# Reading a Nanobody Interface, Edit by Edit

Let's begin on the surface this nanobody covers. It belongs to a bacterial polymerase nucleotidyl transferase domain-containing protein, and it spans strands, helices and loops, with aromatic and aliphatic side chains lying among many acidic ones.

Here is the target: MPVGKKQVNQYLKAYINRLTTDLSPCKVILYGSLAKDTYRLGESDIDLLVVSKKFEAMDEDERFDYLYKKTTGFPLDWHVYGLTPKEAANISPLNTLSEALRTGKILVE

And here is the starting binder: QVQLVESGGGLVQPGRSLRLSCAASGYTYVILYSAWYRQAPGKQRELVASISVLGRTKYADSVKGRFTISRDNGKNTVYLQMNSLKPEDTAVYYCNVGRGRYWGQGTQVTVSS

Structure prediction before any mutation:
Amino acid sequence: MPVGKKQVNQYLKAYINRLTTDLSPCKVILYGSLAKDTYRLGESDIDLLVVSKKFEAMDEDERFDYLYKKTTGFPLDWHVYGLTPKEAANISPLNTLSEALRTGKILVE
Amino acid sequence: QVQLVESGGGLVQPGRSLRLSCAASGYTYVILYSAWYRQAPGKQRELVASISVLGRTKYADSVKGRFTISRDNGKNTVYLQMNSLKPEDTAVYYCNVGRGRYWGQGTQVTVSS
């Protein structure tokens, strides 16, 4: 079943609350089509970048598994990555996550 | 919409090399986690190589030392350099971006005398 835009925002808020329970202090950045108001239901991803020192205890596979499991119950097309603050500060400017850090919409900090 | 286009496959003799490319179009943000999978007839699709958002690579044991995954974020393209090809490498090779999110249609690699 496709979801409406109001439900997208409800799921996004719920997901973020779930993350901040475990990962605070953290930064959550929205990028991609939803941040640019070009989101299309059923076609577009929800693109998030989560920055937390808590990720120091997890390798990239563990972060992906954690972030993906936390989407349970929120059936959107999630595309979420986690970085430590040190990784975010040192990421290559050629990596487009650098652009997300510069121009993305900060939802939590 | 994200479209992934693989290229570089073909028929080659054992011991030769091929370089696969996977170009992403419509993807306005980074090629993040990227991987190459392969599937031989009658077998399950298996991971061949992956490259993480931070550039860490992983390889299947059967290809270590012979295959190299790389990524050019400026071109939204991921590559698989395949050296010292063996008949056992014969398969359709699939590009995957975003940990299963986006898949290409595949490119055939055949290693035969």

Nothing here is measured in a laboratory; every structure and outcome is a computed prediction. Numbering runs sequentially along each chain, without an antibody scheme.

Initially, binder L32 and V53 rest against target Y81 and L97, while binder R56, K58, R99 and R101 form salt bridges. Each variant is compared with the best design so far, which we call the parent sequence.

## 1. T28N

We start in CDR1 with T28N, which is predicted to leave binding about the same. Threonine has no steady partner, whereas asparagine hydrogen-bonds to target S44, and binder V30 gains a backbone hydrogen bond to target H79. The added contacts bring no evident advantage, so the parent sequence stays.

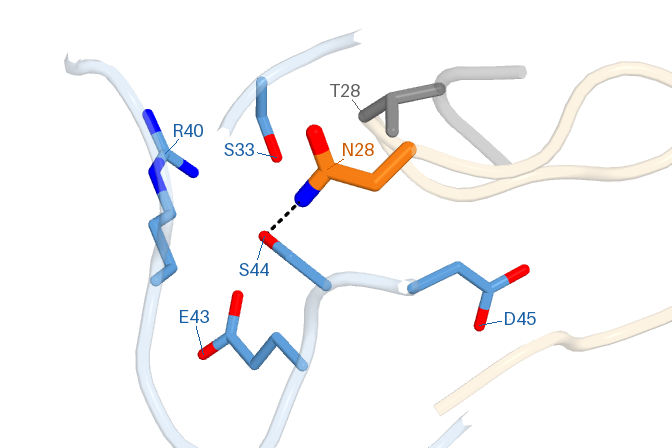
T28N near target E43, S44 and D45, with the old side chain gray, the new one orange and target residues blue. Only one of the repeated predictions is pictured each time, with dashes for its possible hydrogen bonds; a bond that most other predictions lack is treated as absent in the text.

## 2. Y29M and L32I

Together, Y29M and L32I make little difference to predicted binding. The pose shifts: position 29 trades target Y31 for L94, and isoleucine only grazes target Y81, where leucine meets both Y81 and L97. Gains and losses in hydrophobic contact may roughly cancel. Neither edit is kept.

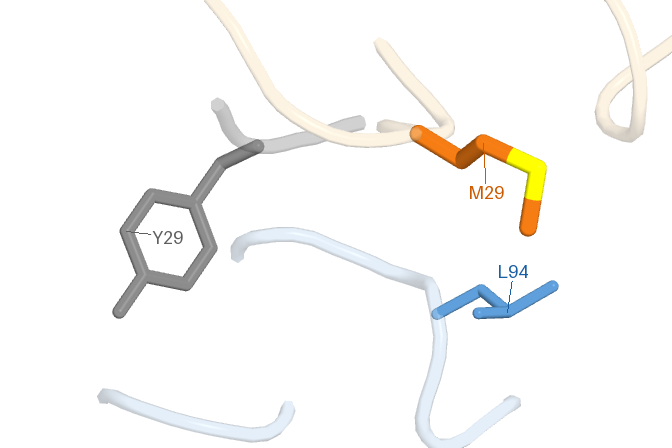
Y29M beside target L94, with the old binder laid onto the new pose.

## 3. R99L

In CDR3, R99L is predicted to impair binding. Arginine lies against target F64 and forms a salt bridge with D61; with leucine, the binder cannot be placed reliably. Leucine offers hydrophobic surface but neither the reach nor the charge, which probably explains the loss. R99 stays.

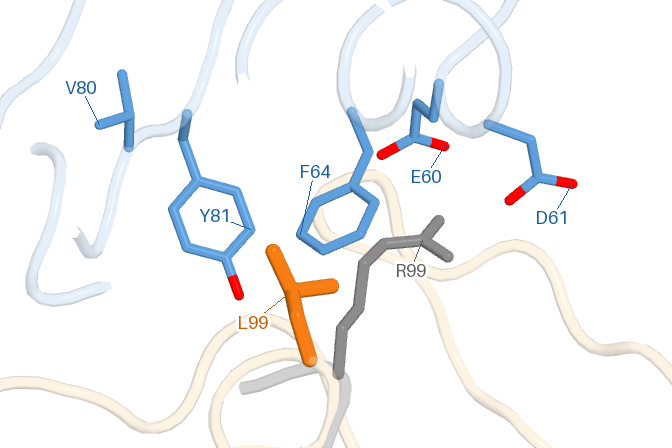
R99L laid onto the earlier pose, near target D61 and F64.

## 4. G98D and R101G

The prediction for G98D with R101G is impaired binding. In the parent sequence, G98 brushes target Y81, while R101 pairs with target D77 and hydrogen-bonds to the W78 backbone. The variant's pose is uncertain. Both edits make CDR3 more negative beside an acidic surface, so either could be responsible. We drop both.

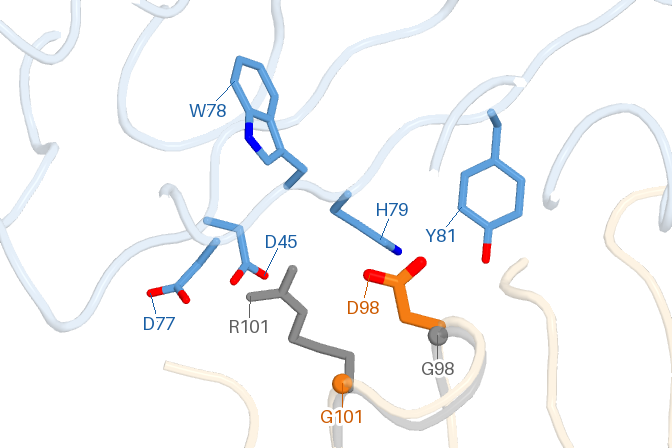
G98D and R101G laid onto the earlier pose, near target D77, W78 and Y81.

## 5. Y29D and V53A

Y29D with V53A is predicted to improve binding greatly. Position 29 leaves target Y31 and hydrogen-bonds to H79, despite the like charges of target D45 and D47 nearby. Alanine keeps valine's contacts with target Y81, L97 and N95, though not its backbone bond to E60.

The pose shifts, bringing binder V30, L32 and Y33 into contact with target H79, V80 and F64, respectively, while some other packing is lost. A better seat along that strand may explain the gain, but we cannot credit either edit alone. Both enter the parent sequence.

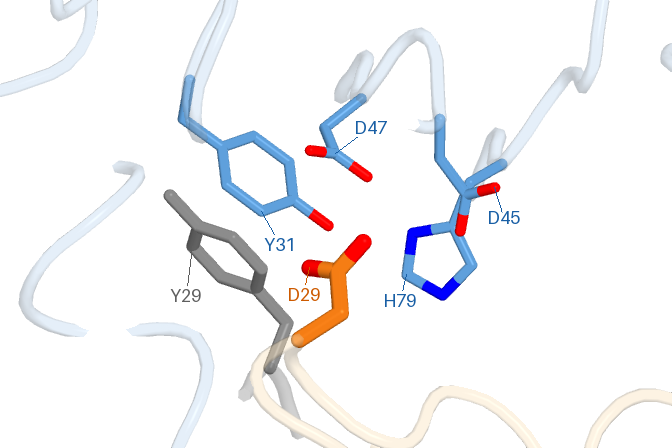
Y29D among target Y31, D45, D47 and H79, with the old binder laid onto the new pose.

## 6. K58S and R101E

Next, K58S with R101E is predicted to impair binding severely. In the parent sequence, K58 pairs with target D61, and R101 now pairs with target D45. Removing one positive charge and reversing the other plausibly replaces attraction with repulsion. No dependable pose emerges, and we keep neither edit.

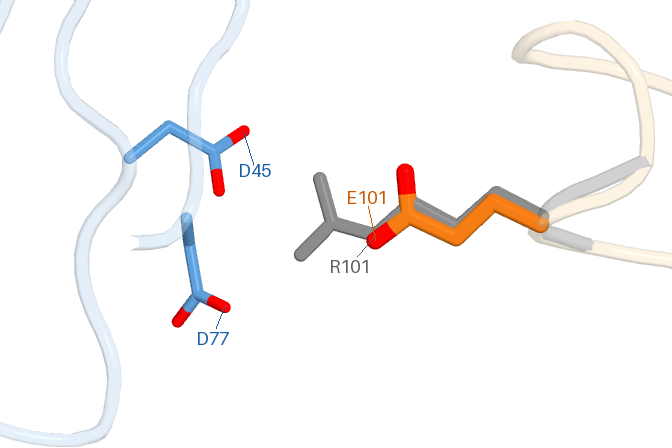
R101E laid onto the earlier pose, near target D45 and D77.

## 7. S52T

In CDR2, S52T is predicted to improve binding. Threonine preserves serine's hydrogen bonds to target E60 and Y81 and adds packing against both. Its extra methyl group seems to fill a little spare room while the hydroxyl keeps working. T52 joins the parent sequence.

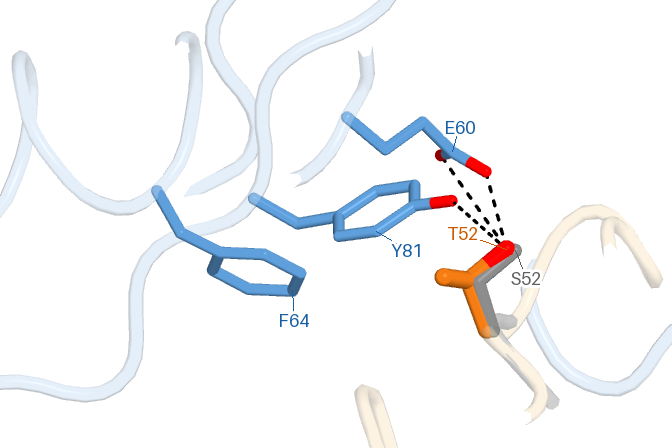
S52T beside target E60, F64 and Y81.

## 8. L32F

With L32F, predicted binding is sharply impaired. Leucine nestles among target F64, H79, V80 and Y81, whereas the variant has no trustworthy placement. Phenylalanine is also hydrophobic, so the likely trouble is the shape of its broad, rigid ring. Leucine stays.

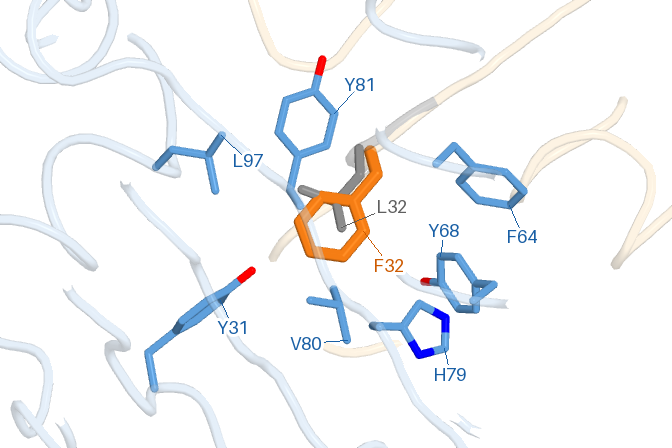
L32F among target F64, H79, V80 and Y81.

## 9. Y27N and Y33W

Y27N with Y33W is predicted to impair binding greatly. Position 27 loses its hydrogen bond to target H79 and merely skims E43 and D45. Tryptophan meets target F64 as tyrosine does, but binder L32 loses that contact, and binder D29 stops packing against target H79. Either edit might unsettle CDR1; both are dropped.

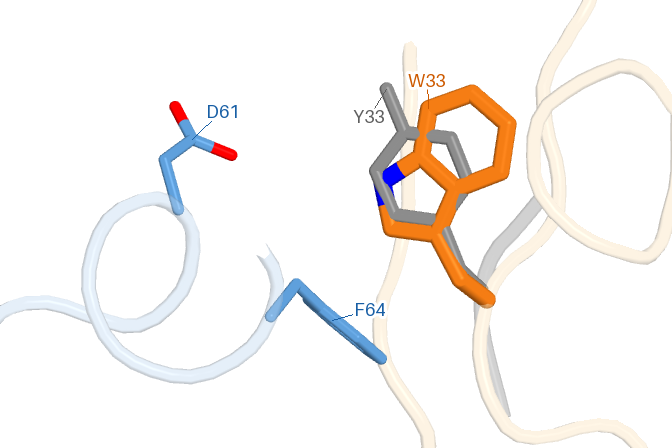
Y33W beside target D61 and F64.

## 10. A53Y and R56Q

For A53Y with R56Q, we get severely impaired predicted binding and an uncertain pose. Alanine sits against target Y81 and L97, where tyrosine may not fit. Glutamine cannot reproduce arginine's salt bridge with target E87, although it removes a like charge near target R63. We cannot separate these effects, and the parent sequence stands.

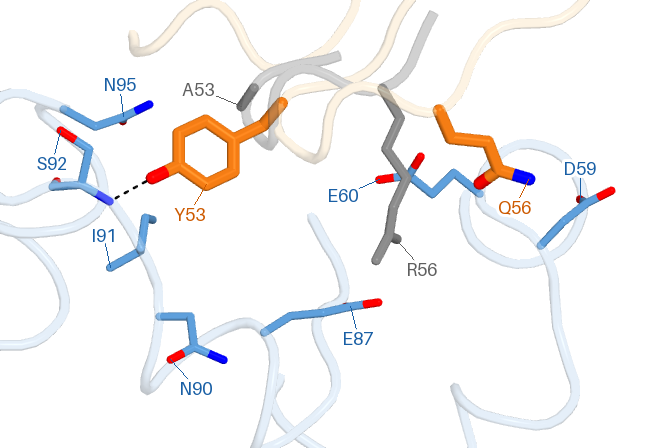
A53Y and R56Q near target E60, E87, I91 and N95.

## 11. V30D and L54S

Combining V30D and L54S is predicted to impair binding heavily. Valine touches target T96 and makes a backbone hydrogen bond with H79; leucine lies against target Y81, L83, E87 and I91. Polar replacements probably sacrifice hydrophobic packing, though there is no reliable pose to inspect. Neither is kept.

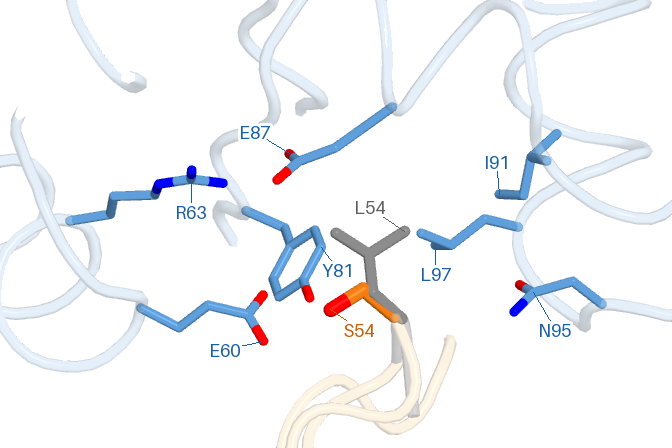
L54S laid onto the earlier pose, near target Y81, E87 and I91.

## 12. L32Y

L32Y is predicted to impair binding drastically, and the binder's placement becomes unclear. Like phenylalanine, tyrosine seems too bulky for leucine's niche among target F64, H79, V80 and Y81, and its hydroxyl offers no rescue. We retain L32.

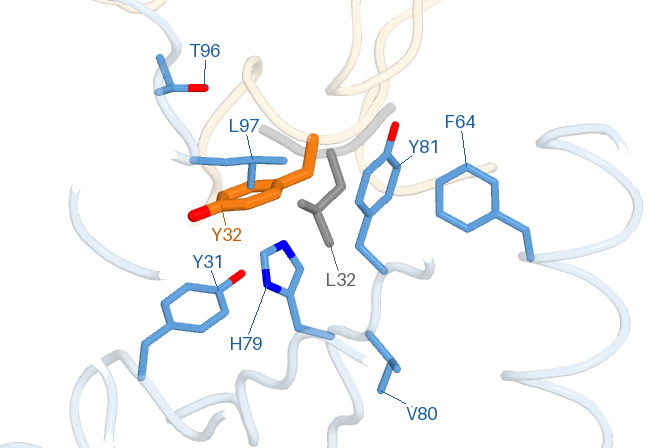
L32Y laid onto the earlier pose, among target F64, H79, V80 and Y81.

## 13. T52R

T52R greatly impairs modelled binding. Threonine both hydrogen-bonds to and rests against target E60 and Y81. You might expect arginine to pair with that glutamate, but no convincing pose appears. The site probably lacks room for so long a side chain, and threonine stays.

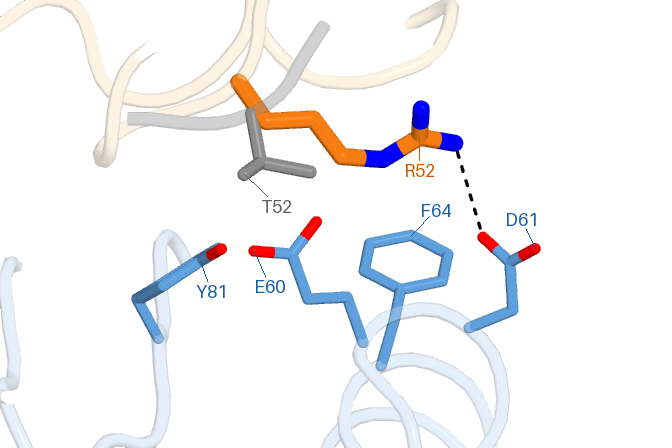
T52R near target E60, D61, F64 and Y81.

## 14. L32I and Y33T

Together, L32I and Y33T are predicted to impair binding severely, leaving the pose unresolved. Both original residues contact target F64, which threonine may be too short to reach. Isoleucine's different branching could also matter: it is tolerated in variant 2, but with another partner edit and parent sequence. We discard both.

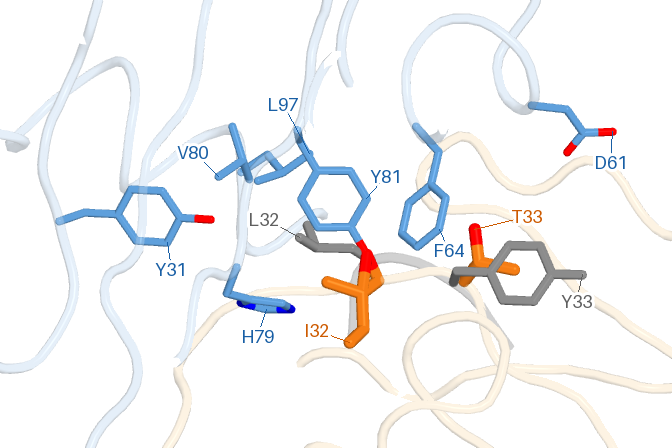
L32I and Y33T near target F64, H79 and Y81.

## 15. L54R and R99M

L54R with R99M brings a large predicted impairment of binding, with no settled pose. The first edit puts a charge where leucine meets target Y81, L83 and I91. The second removes the charge that now pairs with target D61 and D65. Either could be costly, and neither goes forward.

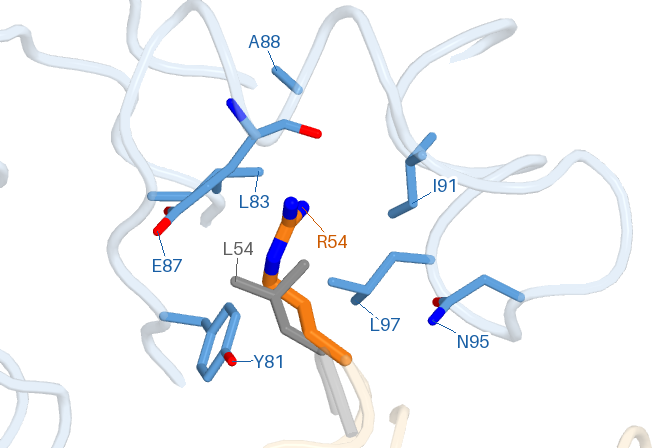
L54R laid onto the earlier pose, near target Y81, L83, E87 and I91.

## 16. A53T

On its own, A53T is predicted to impair binding. Threonine keeps alanine's contacts with target Y81, N95 and L97, but the neighbours rearrange. Binder V30 and L32 gain target L97, while binder L32 loses target V80, and binder L54 and R71 lose hydrogen bonds to target Y81 and T96. Extra bulk seems to nudge the binder off its seat, so alanine stays.

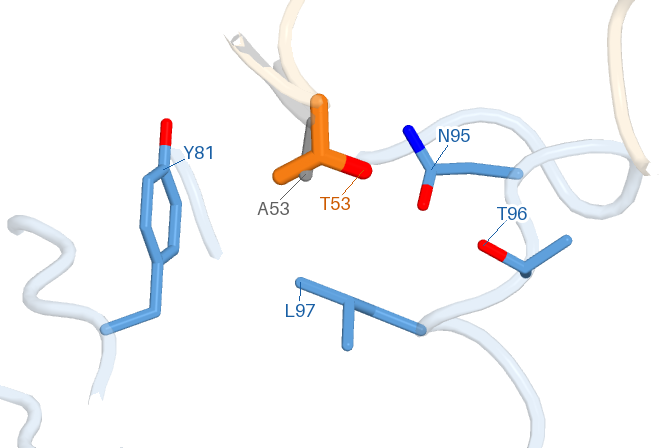
A53T beside target Y81, N95, T96 and L97.

## 17. D29Y and V30I

Predicted binding is greatly impaired by D29Y with V30I. Tyrosine still touches target H79 but lacks aspartate's hydrogen bond, and binder Y27 loses its bond to that histidine too. Isoleucine keeps valine's contacts and adds target Y31. The lost bonds are a plausible cause, although the edits are not tested separately. Both are dropped.

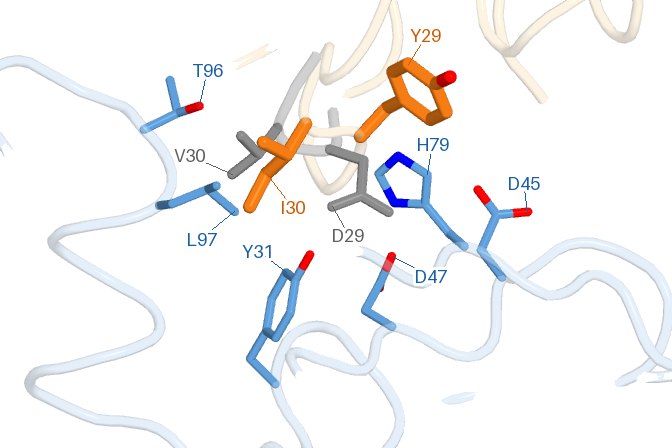
D29Y and V30I near target Y31, H79 and T96.

## 18. L54V and R101K

L54V with R101K is predicted to impair binding sharply, and no reliable pose results. Each edit preserves chemical class but changes geometry. Valine may fall short of target L83 and I91, and lysine may not reproduce arginine's salt bridge with target D45. The parent sequence stands.

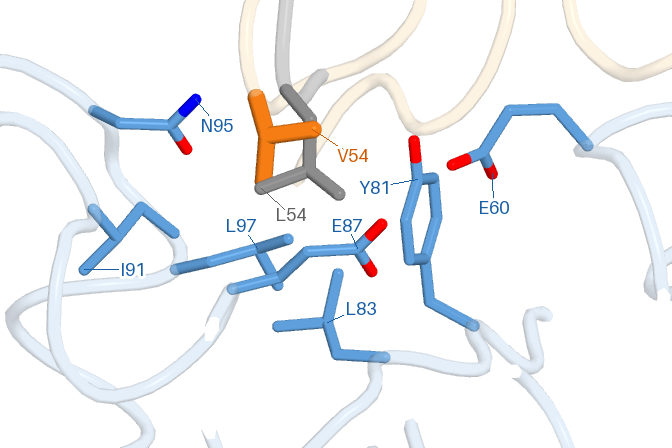
L54V near target Y81, L83, E87 and I91.

## 19. D29R and L32T

D29R with L32T is predicted to impair binding greatly. Arginine gains a salt bridge with target D45 but loses aspartate's hydrogen bond to H79. Threonine bonds to that histidine but gives up leucine's packing against target F64 and V80. Binder Y33 and R99 also lose target F64 and D65, respectively. The new polar contacts apparently cannot compensate, and we keep neither edit.

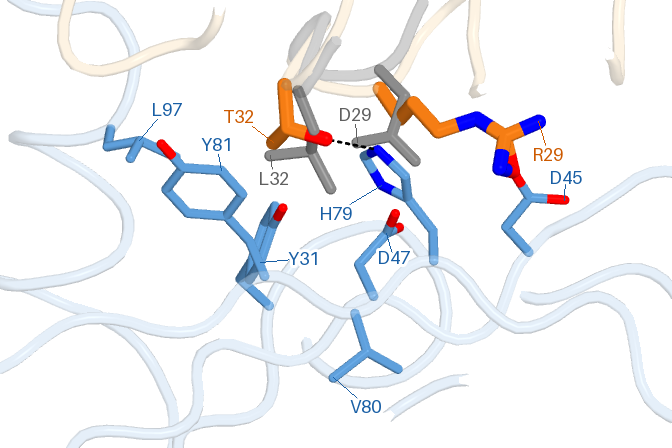
D29R and L32T near target D45, H79, V80 and Y81.

## What this target asks of a binder

The best design carries Y29D, S52T and V53A. It has a confidently modelled interface and is predicted to bind far better than the start.

Here is its sequence: QVQLVESGGGLVQPGRSLRLSCAASGYTDVILYSAWYRQAPGKQRELVASITALGRTKYADSVKGRFTISRDNGKNTVYLQMNSLKPEDTAVYYCNVGRGRYWGQGTQVTVSS

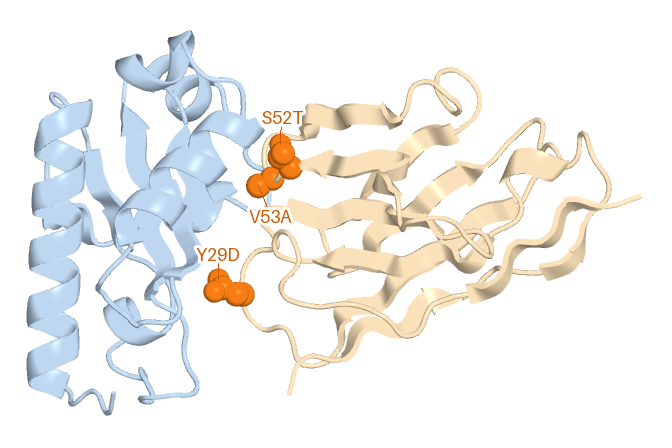
The whole final complex, target pale blue and binder pale orange, with side chains that differ from the start as orange spheres.

The predictions favor a close fit around target F64 and the strand from H79 to Y81. Single edits give the clearest advice for the binder: leucine rather than an aromatic ring at 32, threonine's compact hydroxyl and methyl at 52, a small alanine at 53, and arginine at 99 facing the acidic helix.

Paired edits offer less certain guidance. They favor binder Y27 and D29 hydrogen-bonding to target H79, binder Y33 against target F64, and binder L54 against target L83 and I91. They also support keeping binder R56, K58 and R101 opposite the surrounding carboxylates.

To preserve predicted binding, avoid crowding positions 32, 52 and 53, shortening the leucines or making them polar, and stripping positive charge from the rim. And don't assume that one new hydrogen bond or salt bridge pays for a disturbed fit elsewhere.